# Mutating a nanobody against a Tsukamurella protein

The target is a Tsukamurella protein annotated as containing a mycothiol-dependent maleylpyruvate isomerase metal-binding domain. The binder, a 121-residue nanobody, sits on a site made mostly of helices and loops, where aromatic and aliphatic side chains lie among charged ones.

Target sequence: MTTSLWFDSIAADGARIAATDPAVLDRPVPSCPGWTVRDLVIHTGAANRWATMFLQAGPDSKERFAPDVSDAPDGAALLDWYSGVVAALLDELRAHDPDEPARAFIGRTRARFWMRRMTQEVSVHRWDLQNSLPGGAEPIDPAVAADGITELTQMQMPLIIGKQGLGDHLDGATIAVVATDTGDEWVLRLRKDGVDVLGGEDALAPADVTLRGTASDLELVLWRRLPVDTVDLRGERSILDGLLDTLVI

Starting nanobody: EVQLVESGGGLVQAGGFLRLSCELRGSDFDFYGAAWFRQAPGKEREFVAGMSFKGLYAEFVKGRFTISRDNAKSTVYLQMSSLKPEDTAIYFCARSFFPRSLSNPKSYYYWGRGTQVTVSS

This is the structural model for those sequences.
Amino acid sequence: MTTSLWFDSIAADGARIAATDPAVLDRPVPSCPGWTVRDLVIHTGAANRWATMFLQAGPDSKERFAPDVSDAPDGAALLDWYSGVVAALLDELRAHDPDEPARAFIGRTRARFWMRRMTQEVSVHRWDLQNSLPGGAEPIDPAVAADGITELTQMQMPLIIGKQGLGDHLDGATIAVVATDTGDEWVLRLRKDGVDVLGGEDALAPADVTLRGTASDLELVLWRRLPVDTVDLRGERSILDGLLDTLVI
Amino acid sequence: EVQLVESGGGLVQAGGFLRLSCELRGSDFDFYGAAWFRQAPGKEREFVAGMSFKGLYAEFVKGRFTISRDNAKSTVYLQMSSLKPEDTAIYFCARSFFPRSLSNPKSYYYWGRGTQVTVSS
Repeated sequence: MTTSLWFDSIAADGARIAATDPAVLDRPVPSCPGWTVRDLVIHTGAANRWATMFLQAGPDSKERFAPDVSDAPDGAALLDWYSGVVAALLDELRAHDPDEPARAFIGRTRARFWMRRMTQEVSVHRWDLQNSLPGGAEPIDPAVAADGITELTQMQMPLIIGKQGLGDHLDGATIAVVATDTGDEWVLRLRKDGVDVLGGEDALAPADVTLRGTASDLELVLWRRLPVDTVDLRGERSILDGLLDTLVI
Repeated sequence: EVQLVESGGGLVQAGGFLRLSCELRGSDFDFYGAAWFRQAPGKEREFVAGMSFKGLYAEFVKGRFTISRDNAKSTVYLQMSSLKPEDTAIYFCARSFFPRSLSNPKSYYYWGRGTQVTVSS
């Protein structure tokens, strides 16, 4: 996935968030229980600002910080505030080579970590916002969604499973995820303390459970935004249910 | 290694107050999400208060407890007032990068060992 696709996605979905009708700011967000649209906008801005702070601090910094959003105003001004926050994020992201060292909450990494992470943050929360409205949500762009599934298998799944563990009955279970619109496939082997992404001949064996759907639907199912029945499931559903019960973000 | 160190627990009379502290140690950066959970003997761990940019409180403690943070000290507080015998429990600090649900214990990946709060009648 190219940096221009990340930056264009952040810009487009950031603009969609900033164009929100201020009249809806108090509506609940069903996919983020306990949040209003106002809360979602402030949260997304906090995340964008956090990424900006990590990139500005550089790969060797030991400075401790948390995002500060106490400047977020009430009412319609909040949306102008968010537009400024995401513009500053984009300015910072564009200033970095994707392969250069960077600092993140997972340790020392590359700047592309934040480009991908912020694309997913803005895209999924854009979906959350639209899902709170009568018109419903536009899907996540297929290439963005496939990249999000890749990120999930490479970062969030290892992190969460490493901290939370999986039940013994899930150890060794295999899951295939097949994006029917992009042609991307992910074959996962679960472990009690992690996950392996299988390739080559190891990925050819039938998985214990297979999910098929658009990349957007698959990503949203894996992020617990859409019910499993949104996608085609074959095999042992209890394996997927066990994984999803652990993947709480 | 990341450590969350709770302090401020103890024995207090009903109607009294305590301030619990949770200091982050062993990390080069702070965490956005913070929460307090509690567990009484024989009960499940339950949400007390959580914080990101704003606070969220369990219904049973509304108006009596305040969660706050001091980012310069990487410390999260629970100011407890009007304490009742029913508040007796082990109180656990929890932290996470960016929790979507402040009240769900599964949203938190780092936990303290807990501090005992005992409220006598």

All structures and binding changes here are computed predictions, not observations. Residues are numbered sequentially along each chain, without an antibody numbering scheme. Each mutant is compared with the parent, the best design so far.

## 1. p.Pro99Ala

The predicted effect of p.Pro99Ala on binding is essentially null. In CDR3, proline only grazes the target's Trp35, His43 and Ile249, and alanine grazes Trp35 alone, so there seems little to lose. Meanwhile, the binder's Phe29 trades the target's Phe54 and Phe105 for Ile106. The parent stays.

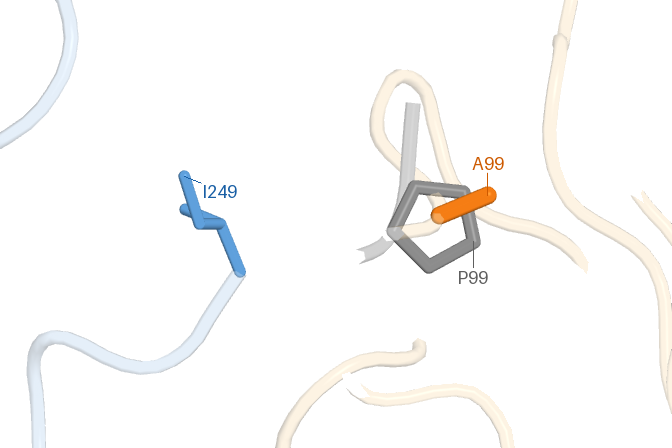
Close-up of p.Pro99Ala near the target's Ile249, with the old side chain gray, the new one orange and target residues blue. Throughout, dashed lines are the polar contacts of just the one model drawn; only those that persist from model to model count as bonds in the text.

## 2. p.Phe29Met and p.Pro99Arg

With p.Phe29Met and p.Pro99Arg, the binder is predicted to hold the target less firmly. In CDR1, Phe29 rests against the target's Phe54 and Phe105, whereas methionine finds no lasting contact. The neighboring Asp28 loses its salt bridge to the target's Lys62. Arginine at 99 remains as peripheral as proline. Lost aromatic packing is a plausible cause, though the mutations are not separated. Neither is kept.

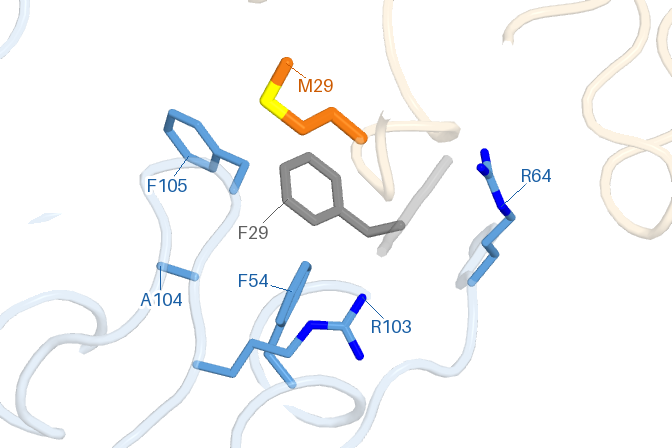
Close-up of p.Phe29Met with the target's Phe54, Arg64, Arg103, Ala104 and Phe105.

## 3. p.Pro99Ala, p.Ser101Gly and p.Tyr109His

This mutant combines p.Pro99Ala, p.Ser101Gly and p.Tyr109His in CDR3. Predicted outcome: a gain of affinity. Ala99 stays marginal, and Gly101 gives up serine's faint contact with the target's Ile249. His109 keeps tyrosine's contact with the target's Lys163 but loses Ile160 and a hydrogen bond to the Val248 backbone.

These losses do not explain a gain. Since p.Pro99Ala alone is neutral, one or both of the other mutations presumably matter, perhaps through loop shape. All three enter the new parent.

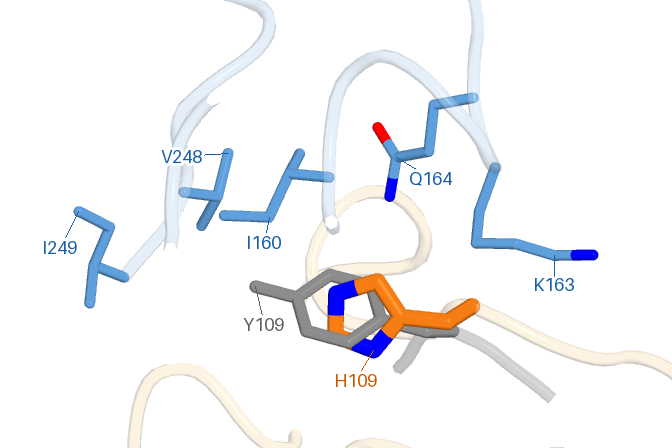
Close-up of p.Tyr109His with the target's Ile160, Lys163, Gln164, Val248 and Ile249.

## 4. p.Gly55Thr

Per the model, p.Gly55Thr probably boosts affinity. Neither glycine nor threonine at this CDR2 position makes a stable contact with the target. Elsewhere, the binder's Arg69 reaches the target's Ala66, and its Phe98 reaches Ile249. Threonine restricts the backbone more than glycine, so the benefit may be indirect. This mutant becomes the parent.

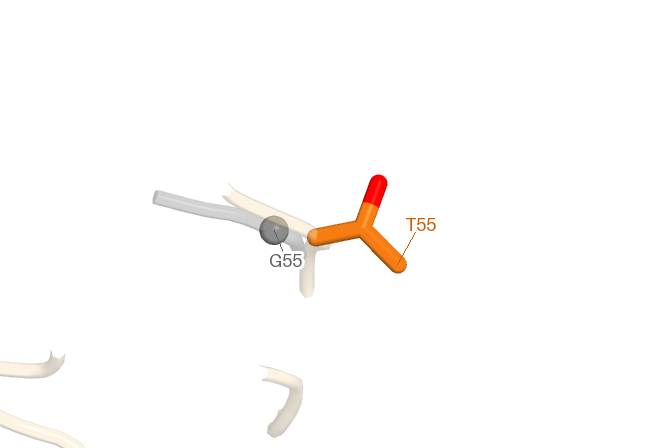
Close-up of p.Gly55Thr, with no target residue near enough to be drawn.

## 5. p.Tyr32Phe

The computed effect of p.Tyr32Phe on binding is strongly unfavorable. In the parent, this CDR1 tyrosine hydrogen-bonds to the target's His43 and nestles against His43, Ala47, Trp50 and Pro67. Phenylalanine keeps that packing and adds Ala46, but has no hydroxyl for the bond. The binder's Phe29 and Asp30 also rearrange their contacts. Either change could be costly in this particular parent, which is retained.

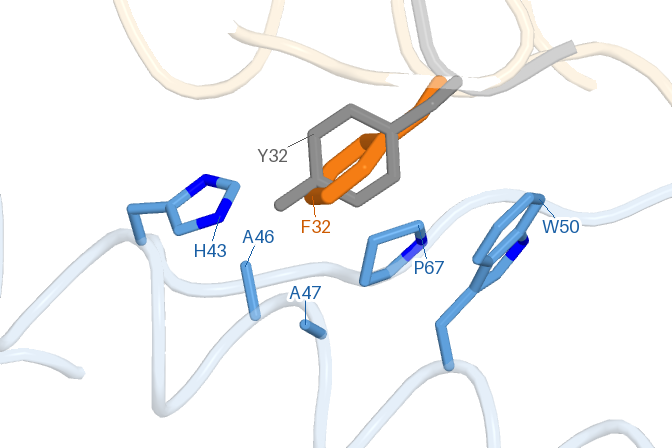
Close-up of p.Tyr32Phe with the target's His43, Ala46, Ala47, Trp50 and Pro67.

## 6. p.Tyr32Asp and p.His109Asn

With p.Tyr32Asp and p.His109Asn, the binder is expected to hold the target far less firmly. The model cannot place this mutant reliably, so its contacts are unknown. Aspartate replaces a ring with a short, charged group, which likely suits the largely nonpolar patch around the target's Trp50 poorly. His109 only brushes the target in the parent, but its replacement may contribute too. Both mutations are dropped.

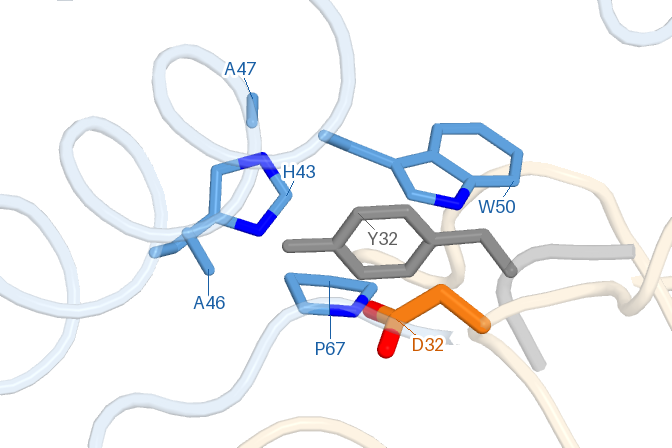
Close-up of p.Tyr32Asp with the target's His43, Ala46, Ala47, Trp50 and Pro67.

## 7. p.Phe29Ser, p.Asp30Tyr and p.Tyr110Phe

Here p.Phe29Ser and p.Asp30Tyr in CDR1 accompany p.Tyr110Phe in CDR3. Predicted outcome: a large loss of affinity. Ser29 hydrogen-bonds to the backbone of the target's Phe105 but gives up phenylalanine's contacts with Ile106 and Arg64. Tyr30 lies against the target's Trp50, Phe65 and Ala66, forfeiting aspartate's salt bridge to Arg103 and its hydrogen bonds to the Phe65 and Phe105 backbones. Phe110 still meets the target's Lys163.

The CDR1 losses are the likelier cause, although no mutation is isolated. The parent is unchanged.

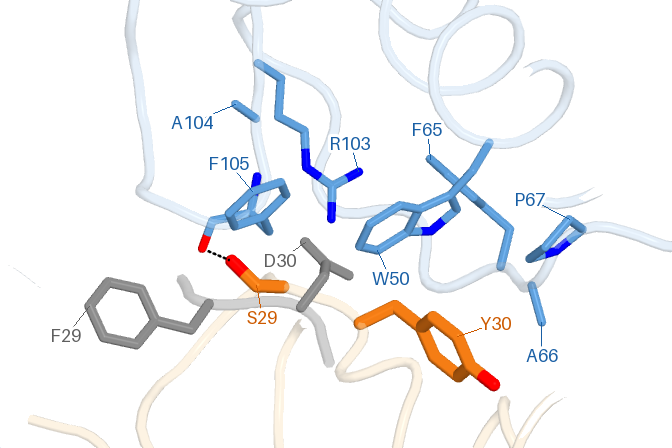
Close-up of p.Asp30Tyr and p.Phe29Ser with target residues including Trp50, Phe65, Arg103 and Phe105.

## 8. p.Tyr32Phe and p.Tyr108Glu

Per the model, p.Tyr32Phe with p.Tyr108Glu probably raises affinity. Phe32 again keeps its packing without the hydrogen bond to the target's His43. In CDR3, Tyr108 merely skims the target's Gln164, whereas glutamate forms a salt bridge with Lys163, lies against Ile160 and makes a backbone-to-backbone hydrogen bond with Val248. The binder's Asp30 also gains a salt bridge to the target's Arg64.

This mutant differs from mutant 5 only by p.Tyr108Glu, so that mutation accounts for the turnaround, plausibly through charge pairing. Whether Phe32 helps alongside it is untested. Both are carried forward.

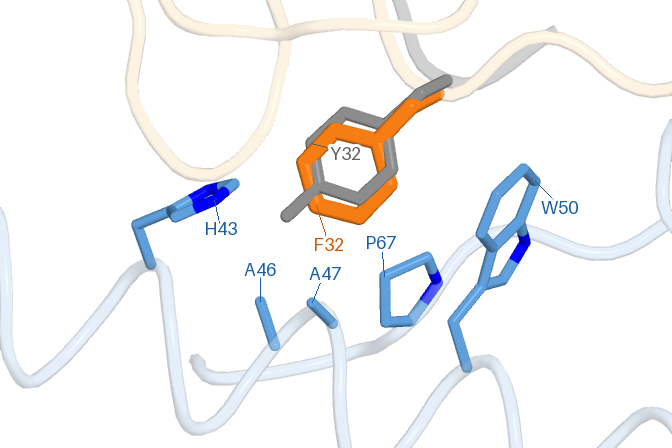
Close-up of p.Tyr32Phe with the target's His43, Ala46, Ala47, Trp50 and Pro67.

## 9. p.Phe53Lys

The modelled effect of p.Phe53Lys on binding is strongly unfavorable. The parent's CDR2 ring sits against the target's Trp35, Asp39, Ile42 and His43, while the mutant yields no trustworthy placement. A positive charge might look attractive near Asp39, but the binder's Lys54 already pairs with it. The patch probably needs the broad, nonpolar face of a ring. Phe53 stays.

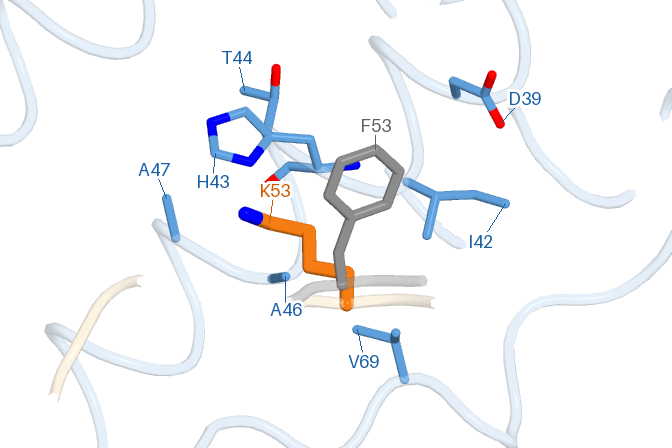
Close-up of p.Phe53Lys, laid onto the parent's pose, with target residues including Asp39, Ile42 and His43.

## 10. p.Asp28Glu

With p.Asp28Glu, the binder is predicted to hold the target about as firmly. This CDR1 aspartate has only glancing contact with the target's Arg64 and Phe105, and the longer glutamate forms a salt bridge with Lys62. If the pair is exposed, competition from water could explain why it adds so little. The mutation is not adopted.

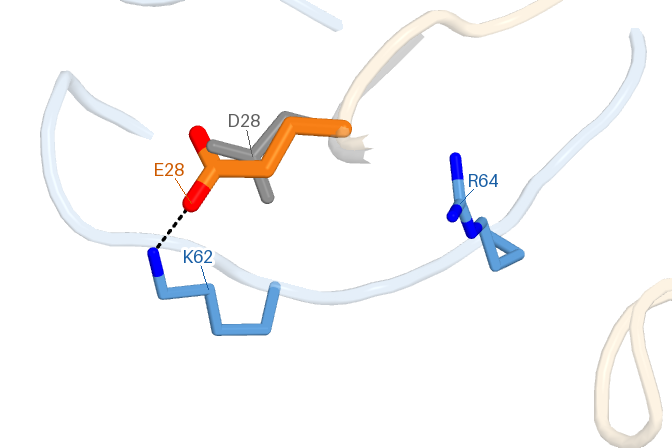
Close-up of p.Asp28Glu with the target's Lys62 and Arg64.

## 11. p.Arg100Asp and p.Glu108Gln

This mutant carries p.Arg100Asp and p.Glu108Gln in CDR3. Predicted outcome: a loss of affinity. Arg100 lies close to the target's Arg225, a like charge, yet it hydrogen-bonds to the backbones of Ser31 and Arg224 and rests along Cys32, Trp35 and Arg225. Aspartate contacts only Trp35 and Ile249. Gln108 loses the salt bridge to the target's Lys163, making a backbone hydrogen bond to Gln164 instead.

Either loss could outweigh any relief from repulsion. The parent stands.

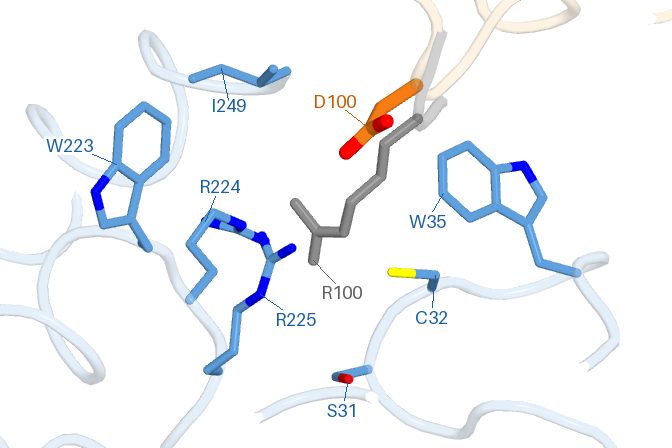
Close-up of p.Arg100Asp with target residues including Ser31, Cys32, Trp35, Arg224 and Arg225.

## 12. p.Phe31Ser, p.Phe98Trp and p.Tyr110Phe

Per the model, combining p.Phe31Ser, p.Phe98Trp and p.Tyr110Phe probably lowers affinity. CDR1 position 31 hardly reaches the target's Trp50 with either side chain, and position 110 keeps its contact with the target's Lys163. In CDR3, the parent's Phe98 leans on the target's Trp223 and Ile249. Tryptophan keeps Ile249 but exchanges Trp223 for Met155 and Gln156. The larger ring may fit less well, though the mutations cannot be disentangled. None is retained.

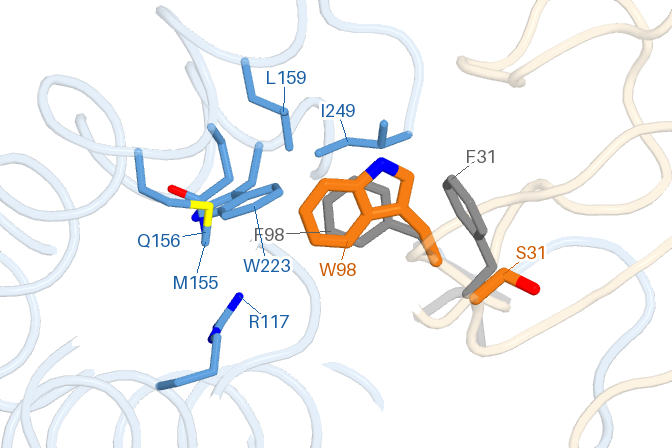
Close-up of p.Phe98Trp and p.Phe31Ser with target residues including Met155, Gln156, Trp223 and Ile249.

## 13. p.Ser27Thr, p.Phe98Arg and p.Tyr110Lys

The predicted effect of p.Ser27Thr, p.Phe98Arg and p.Tyr110Lys together is strongly unfavorable. Thr27 in CDR1 loses serine's backbone hydrogen bond to the target's Arg64. Arg98 hydrogen-bonds to the target's Gln156 and touches Ile160 and Ile249, but leaves Trp223. Lys110 loses hold of the target's Lys163, and the whole binder shifts. Replacing two rings with positive charges may disrupt the fit, but the blame cannot be apportioned. The parent remains.

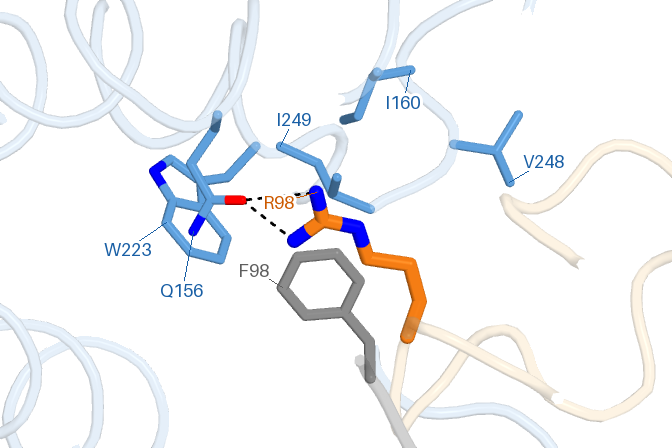
Close-up of p.Phe98Arg with the target's Gln156, Ile160, Trp223, Val248 and Ile249.

## 14. p.Tyr110Arg

With p.Tyr110Arg, the binder is predicted to hold the target far less firmly. Tyrosine lies against the target's Lys163, which arginine scarcely contacts. A ring can shelter a lysine's hydrocarbon chain, whereas another positive charge probably repels it, consistent with Lys110 in mutant 13. The binder's Asp30 also loses its bonds to the target's Arg64 and Phe105. The mutation is discarded.

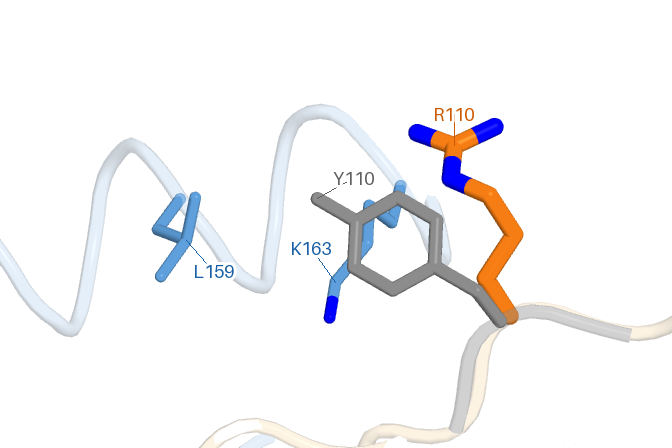
Close-up of p.Tyr110Arg with the target's Leu159 and Lys163.

## What the target favors

The best design is mutant 8, carrying p.Tyr32Phe, p.Gly55Thr, p.Pro99Ala, p.Ser101Gly, p.Tyr108Glu and p.Tyr109His. It is predicted to bind far better than the starting nanobody, with a confidently modelled interface.

Final nanobody: EVQLVESGGGLVQAGGFLRLSCELRGSDFDFFGAAWFRQAPGKEREFVAGMSFKTLYAEFVKGRFTISRDNAKSTVYLQMSSLKPEDTAIYFCARSFFARGLSNPKSEHYWGRGTQVTVSS

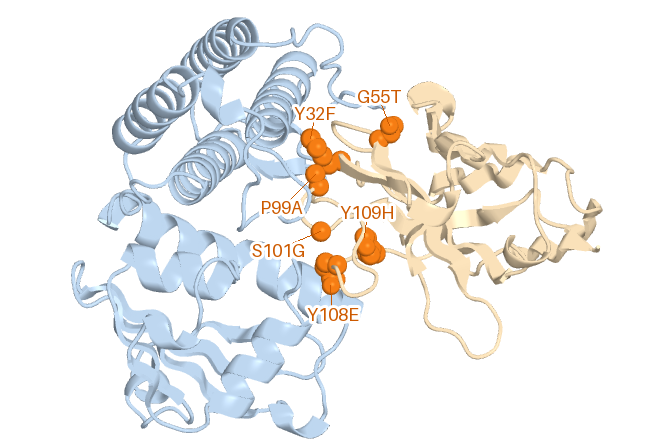
The final complex, with the target pale blue, the binder pale orange and side chains that differ from the start as orange spheres.

The predictions favor aromatic side chains spread across all three binder loops. Phe29 and Phe97 cover the target's Ile106 and Leu159, although position 97 is never varied. Position 32 takes a ring beside the target's Trp50, with phenylalanine succeeding only alongside Glu108. Phe53 suits the target's Ile42 and His43, and Phe98 its Trp223 and Ile249.

They also favor well-placed charges: the binder's Asp30 toward the target's Arg64 and Arg103, Lys54 (also never varied) toward Asp39, and Glu108, flanked by Tyr110, toward Lys163. The binder's Arg100 appears worth keeping for its hydrogen bonds to the target backbone. Away from the main contacts, Thr55 is preferred to glycine.

The predictions disfavor trading the binder's interface rings for charged side chains, most clearly lysine at 53 and arginine at 110. They also caution against assuming that any added salt bridge, such as the one from position 28, will strengthen binding.